Side-chain preferences for a minibinder against a bacterial GCN5-related N-acetyltransferase

A phenylalanine on one of the target's helices marks the middle of this site, with methionines nearby and charged residues around the edges. The target is a bacterial GCN5-related N-acetyltransferase, and the binder is a 68-residue helical minibinder. All structures here, and all judgments of whether a change strengthens, weakens or preserves binding, are computed rather than measured.

Target sequence: MTAFTIEKLARHHPVEDFDCGEEALNRFLVRFAFPNQQANASQTYVGLAESRLIGFYTLVVSEVAYDEAPERLKKGLARYPVPLMLLARLAVSQMWQGQGAGAGLLKDAMRRTVQAADIGGIRALAAHAKDETARAFYDHFGFIPSPTDPLHLFVLTKDLQQMMRNTMPSSGTK

Starting binder sequence: MSDEPIYLNEDQMWGLEFGIFMSELNLRTVEREHKKGEISDKEFRKLYRKYSKKLRDLKKIYKRARLR

Modelled complex:
Amino acid sequence: MTAFTIEKLARHHPVEDFDCGEEALNRFLVRFAFPNQQANASQTYVGLAESRLIGFYTLVVSEVAYDEAPERLKKGLARYPVPLMLLARLAVSQMWQGQGAGAGLLKDAMRRTVQAADIGGIRALAAHAKDETARAFYDHFGFIPSPTDPLHLFVLTKDLQQMMRNTMPSSGTK
Amino acid sequence: MSDEPIYLNEDQMWGLEFGIFMSELNLRTVEREHKKGEISDKEFRKLYRKYSKKLRDLKKIYKRARLR
Repeated sequence: MTAFTIEKLARHHPVEDFDCGEEALNRFLVRFAFPNQQANASQTYVGLAESRLIGFYTLVVSEVAYDEAPERLKKGLARYPVPLMLLARLAVSQMWQGQGAGAGLLKDAMRRTVQAADIGGIRALAAHAKDETARAFYDHFGFIPSPTDPLHLFVLTKDLQQMMRNTMPSSGTK
Repeated sequence: MSDEPIYLNEDQMWGLEFGIFMSELNLRTVEREHKKGEISDKEFRKLYRKYSKKLRDLKKIYKRARLR
């Protein structure tokens, strides 16, 4: 239903009234997302519908200890930390929740992860769910859990690449 | 309940389709790994049940799904 665009966080974006129902996430967007981006500590992308910020996500280059990774991530790798893109935050405004915005933001994060993986080694996109509701969201999309922490979930870059090839029709859309 | 259309926007539909894709991929992966002896019978049955249930649930919704 809601058509929205996604773009990298910029100074002019209307962050002040954003409310996803989680104060820590609200505060991060309002106070820390842009300064962290200026410092190259993270990159934040915002969903916009008719000048309203409806959601955001944040990406960070990261890693997981070899023994904390699922076997699928480790297959064929030496015993070193496994390189990741971490979806550190994903939030949707309360007013737009339940309308697919979270799926849209996740889709964009996956696309950018695949793009980044063409430049540097990224084995998987990871998410750290704060609670069972968040875990169920990622589980719904087929993320697989860490053997040591069920709230740490992963999807392999190669699986993302395969899905994007299968969903890119020949029509040449832009 | 079971036969009524569910109207979804493009992102919701993509999410449903991606979930189906991943559930099918995870099932094939678990089956392959089990045949190779890379996971135990117990772990195989646990994961196979999980992904099979998820796939059935998503396909049930998908049959009712319509783009609005």

At the start, the binder's first helix lays Trp14, Phe18, Phe21 and Met22 across a target surface that includes Met110, Phe141 and Met163. From its second helix, Lys50 and Lys54 form salt bridges with target Asp139. Each design is made from the running best and compared with it.

Predicted engagement of the target by the G15A variant intensifies greatly. Binder Gly15, in the first helix, only grazes target Phe141, whereas alanine packs against that ring and makes a backbone hydrogen bond to target His140. Nearby contacts shift too: binder Trp14 reaches target Phe141 and binder Leu58 meets target His140, while binder Phe18 leaves target Leu160. The added methyl group probably fills a small gap and steadies the helix. Ala15 is carried forward.

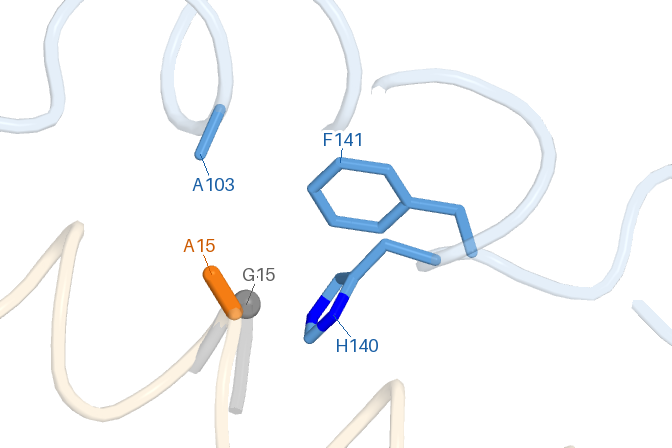
G15A beside target Ala103, His140 and Phe141, with the old side chain gray, the new one orange and target residues blue. In every panel, a dashed line is a polar contact in that particular model; a bond that most other predictions lack is treated as absent in the text.

When it comes to W14Y with E38D, modelled binding gets much worse. Binder Trp14 rests on target Ala103, Lys107, Met110 and Phe141, and Glu38, in a binder loop, pairs with target Lys75. The variant has no dependable placement on the target. A smaller ring may cover too little surface, or a shorter acid may fall short, but the effects cannot be separated. Neither substitution is kept.

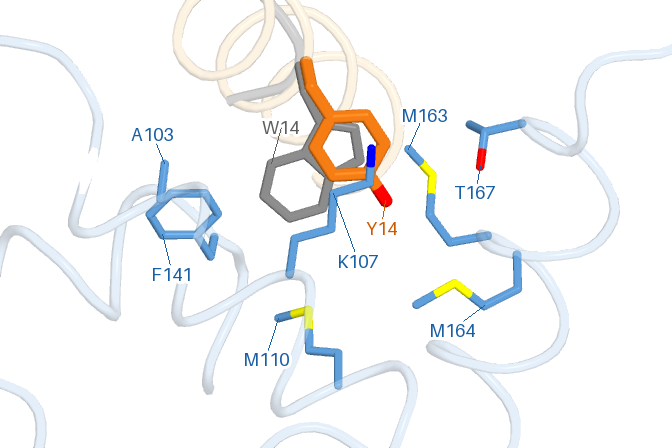
W14Y laid onto the earlier pose, near target Lys107, Met110, Phe141 and Met163.

Binding-wise, the E17K variant is predicted to be improved. Glu17, on the binder's first helix, just brushes target Met163, and lysine makes no lasting contact. The contacts do not explain the gain, although the charge reversal could act at a distance or within the binder. Lys17 joins the running best.

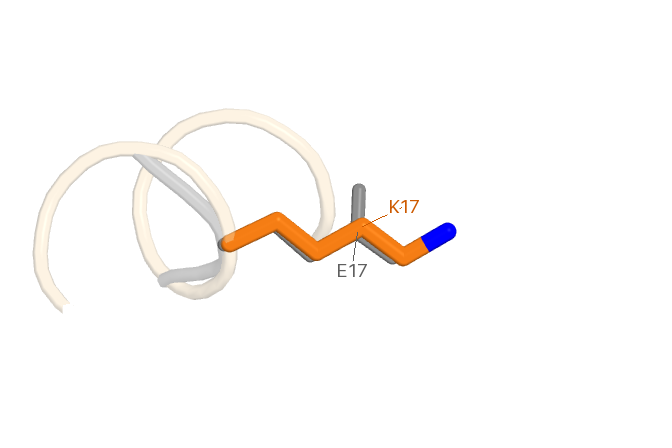
E17K, with no target residue close enough to be drawn.

Computed affinity following E33M turns out lower. Binder Glu33, late in the first helix, forms a salt bridge with target Arg72. Methionine still lies against the arginine but cannot complement its charge, which plausibly accounts for the loss. Glu33 stays.

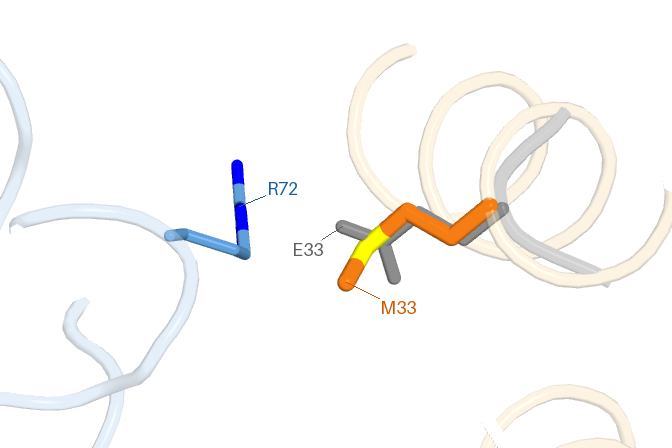
E33M beside target Arg72.

Next to the running best, the variant with F18V and T29Y is expected to bind better. Binder Val18 keeps the phenylalanine's contacts with target Phe141 and Met163 and trades Met110 for Thr167. Binder Tyr29 leans on target Arg72, as threonine did. Elsewhere, binder Asp11 gains a salt bridge to target Lys107, and binder Trp14 gains packing and a hydrogen bond with target Thr167. Binder Glu38 releases target Lys75, and binder Glu33 switches to that lysine from target Arg72. The smaller valine may let the helix settle differently, but the credit belongs to the pair, and both are carried forward.

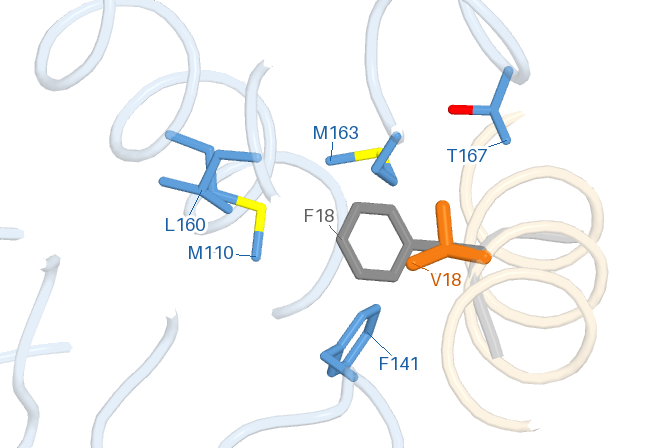
F18V among target Met110, Phe141, Leu160, Met163 and Thr167.

F21Q makes the binder a much poorer partner in the prediction. Binder Phe21, midway along the first helix, covers target Gln162, Met163, Asn166 and Thr167. With glutamine the binder sits differently, and the new residue touches target Val61 and hydrogen-bonds to the backbone of target Asn40. The ring seems to help hold the original arrangement, so Phe21 stays.

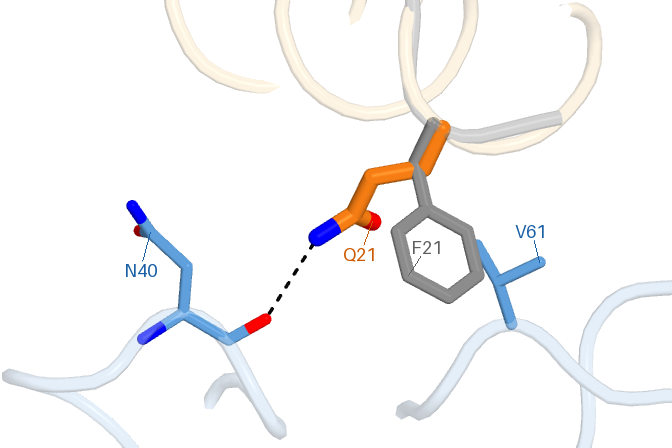
F21Q near target Asn40 and Val61, with the old binder laid onto the new pose.

Modelled engagement by the K54R variant persists about unchanged. From the binder's second helix, arginine reproduces the lysine's salt bridge to target Asp139 and its hydrogen bond to that residue's backbone, and adds some packing there. Binder Glu10 meanwhile loses touch with target Met1. Either long, positive side chain appears to serve, and the running best keeps Lys54.

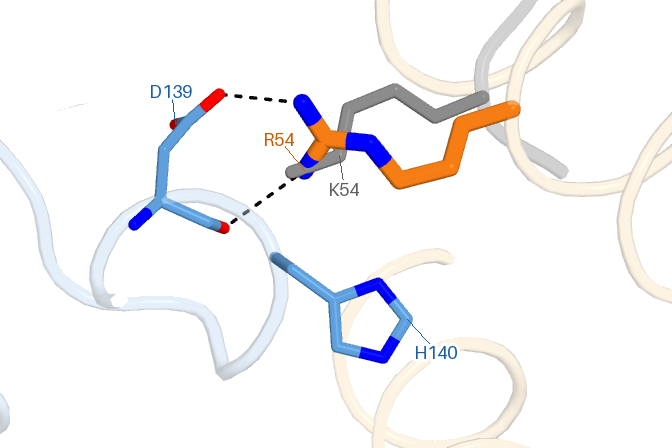
K54R beside target Asp139 and His140.

With L25F, predicted binding gets far worse. Leu25, on the binder's first helix, sits against target Asp159, and the phenylalanine variant cannot be placed with confidence. A larger, rigid ring may not fit the space that leucine occupies. Leu25 is retained.

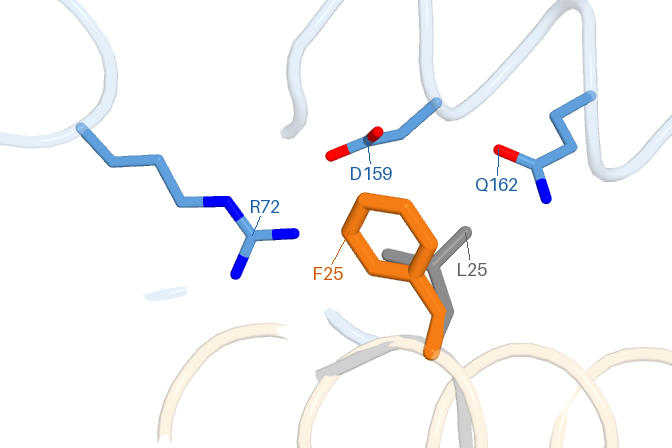
L25F laid onto the earlier pose, near target Arg72, Asp159 and Gln162.

In terms of computed binding, the R28K variant is essentially unchanged. Neither side chain holds a steady target contact from this position in the binder's first helix, and the positive charge is preserved, so there is probably little to disturb. Arg28 remains.

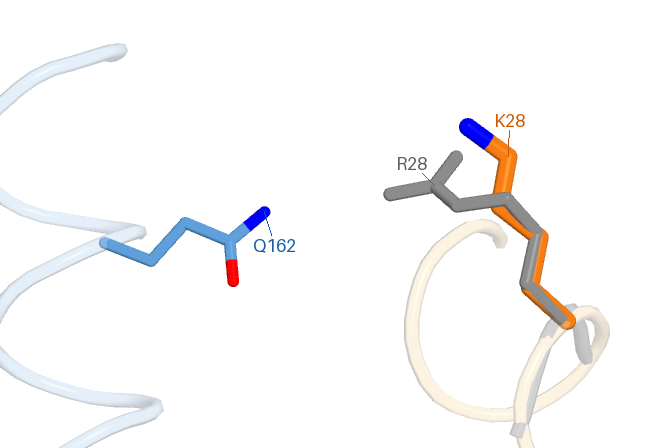
R28K near target Gln162.

Predicted affinity following E38H turns out far lower. In the running best, the binder's loop residue Glu38 has no stable target partner, yet the histidine variant finds no convincing binding position. Direct contacts do not explain this. The acid might help through longer-range attraction or by shaping the loop, and it is kept.

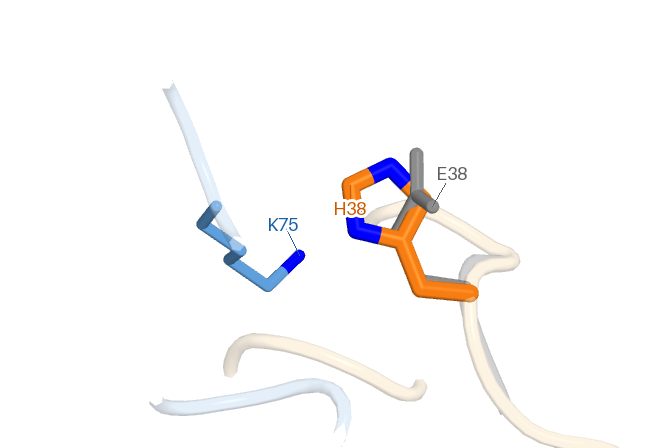
E38H laid onto the earlier pose, near target Lys75.

Compared with the running best, the D11G variant binds far worse in the model. Binder Asp11, near the start of the first helix, nestles against target Gly100 and Gly104 and pairs with target Lys107. Glycine offers neither that packing nor the charge and may loosen the helix, which could be why no reliable complex emerges. Asp11 stays.

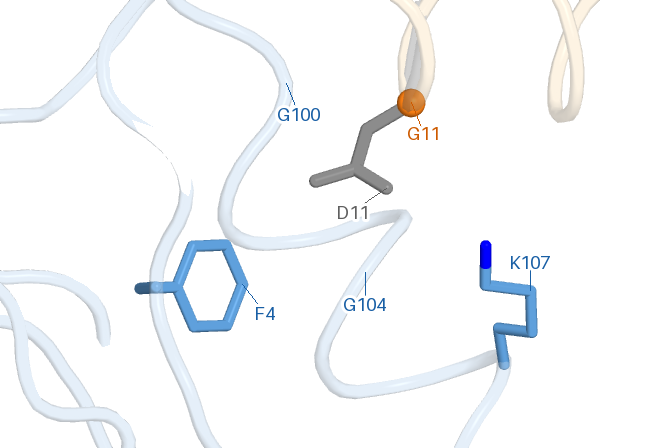
D11G laid onto the earlier pose, near target Phe4, Gly100, Gly104 and Lys107.

F21K is predicted to make the binder hold the target much more weakly. The binder's ring over target Gln162, Met163, Asn166 and Thr167 gives way to a flexible, charged chain, and the placement becomes uncertain. Length apparently cannot stand in for a flat, nonpolar face, and the substitution is dropped.

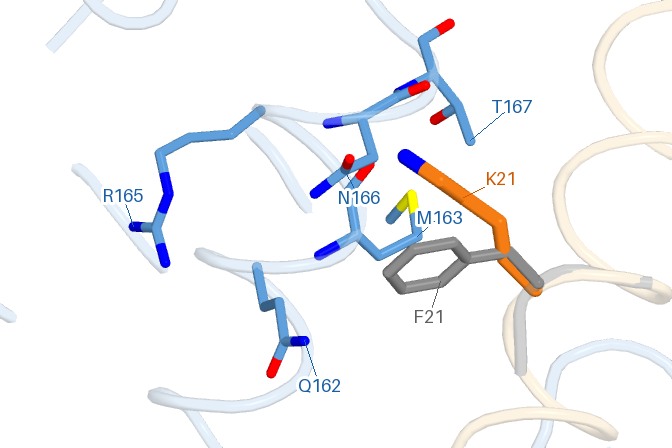
F21K laid onto the earlier pose, near target Gln162, Met163, Asn166 and Thr167.

Computed engagement by the Y29N variant holds about level. Binder Asn29 packs against target Arg72 as tyrosine does. Binder Glu33 returns from target Lys75 to Arg72, and binder Glu38 regains target Lys75. The tyrosine ring therefore looks dispensable, which hints that F18V drove the earlier paired gain, though F18V is not tested alone. The running best keeps Tyr29.

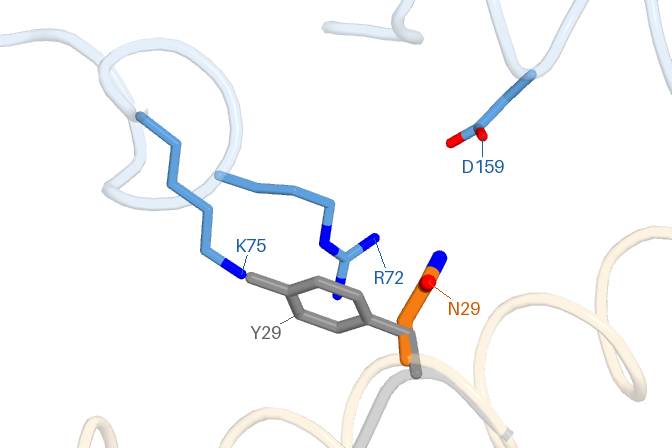
Y29N beside target Arg72, Lys75 and Asp159.

As for F21I, expected binding gets much worse. Isoleucine is nonpolar, like the binder phenylalanine it replaces over target Met163 and its neighbours, but the variant has no well-defined position on the target. Hydrophobicity alone seems insufficient, perhaps because a short, branched chain cannot span the patch. Phe21 is retained.

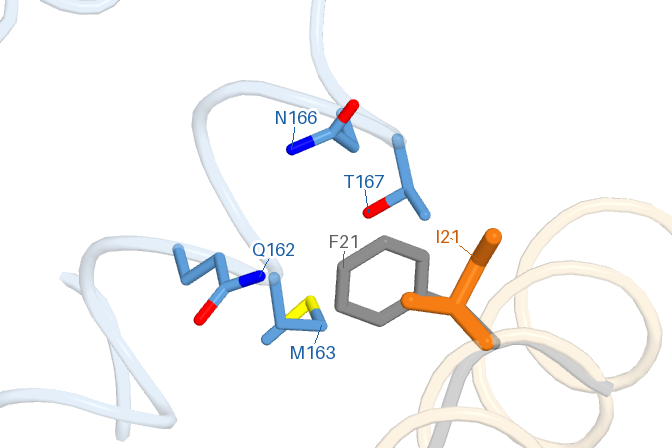
F21I laid onto the earlier pose, near target Gln162, Met163, Asn166 and Thr167.

Binding-wise, the design with D11T and G19E is predicted to be severely impaired. Threonine removes the charge that binder Asp11 offers target Lys107, while glutamate adds bulk and charge where binder Gly19 skims target His140. No trustworthy arrangement results. Either substitution could be responsible, and neither is kept.

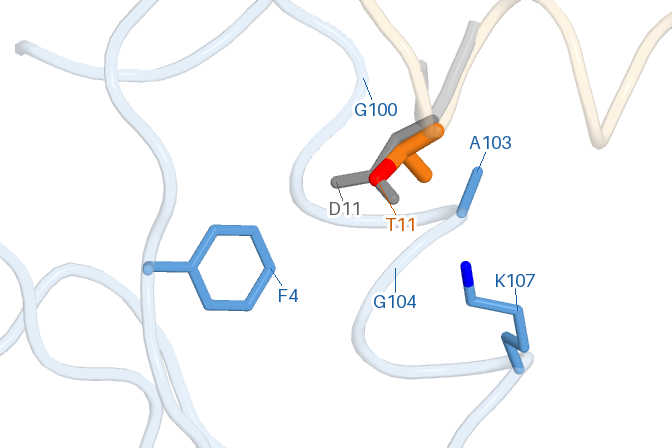
D11T laid onto the earlier pose, near target Gly100, Gly104 and Lys107.

Modelled affinity following E10D with F21V turns out far lower. Beforehand, binder Glu10 touches target Met1 and binder Phe21 covers the patch around target Met163; afterwards, the binder cannot be reliably positioned. The other replacements of Phe21 make valine the likelier cause, but a contribution from E10D cannot be excluded. Both are discarded.

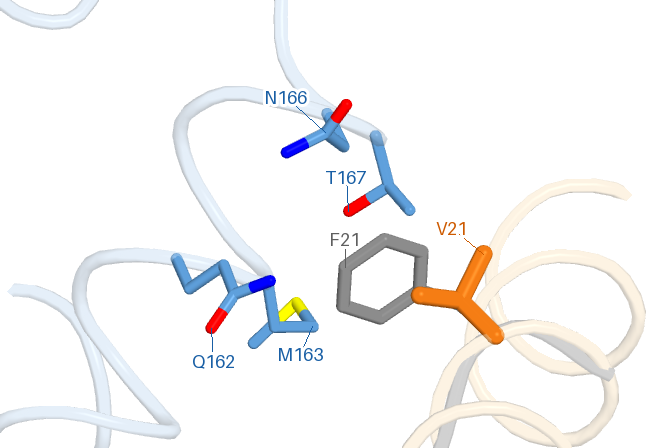
F21V laid onto the earlier pose, near target Gln162, Met163, Asn166 and Thr167.

Against the running best, the L16P variant is predicted to bind far worse. Leucine and proline alike only graze target His140. Binder Glu10 loses target Met1 and binder Asp11 loses target Gly100, while binder Lys17 picks up target Thr167. Proline lacks the backbone hydrogen that a helix relies on, so it probably distorts this stretch of the first helix. Leu16 stays.

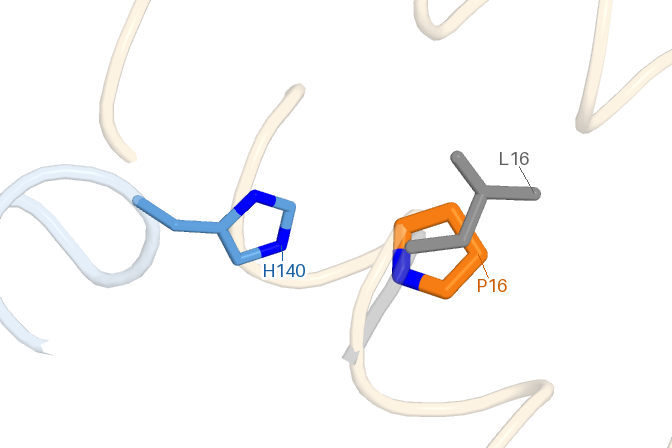
L16P beside target His140.

The best design overall carries G15A, E17K, F18V and T29Y. It is predicted to bind far better than the start, and its interface is modelled with confidence.

Final binder sequence: MSDEPIYLNEDQMWALKVGIFMSELNLRYVEREHKKGEISDKEFRKLYRKYSKKLRDLKKIYKRARLR

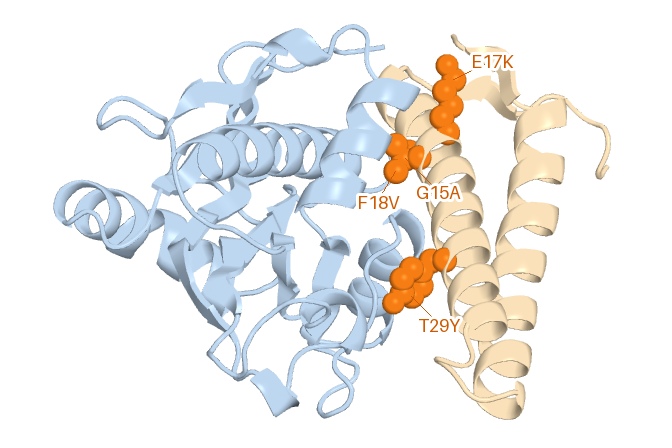
The final complex, with the target pale blue, the binder pale orange and side chains that differ from the start as orange spheres.

The predictions favor a binder whose first helix presents a closely fitted, mostly nonpolar face to target Phe141 and Met163. On that face, the clearest preferences are alanine over glycine at 15, leucine over phenylalanine at 25, and phenylalanine at 21 over the polar, charged and branched alternatives tried. Binder Trp14 and Val18 also carry the interface, although the evidence for each comes from paired substitutions.

Around this core, the predictions favor complementary charges: binder Asp11 facing target Lys107, binder Glu33 near target Arg72 and Lys75, and lysine or arginine at binder position 54 facing target Asp139. They also prefer the binder's Lys17 and Glu38, for reasons the contacts leave open, and tolerate lysine at 28 and asparagine at 29. They weigh against removing the binder's acids at 11, 33 and 38, giving up the ring at 21, adding bulk at 25, or putting proline into the binding helix.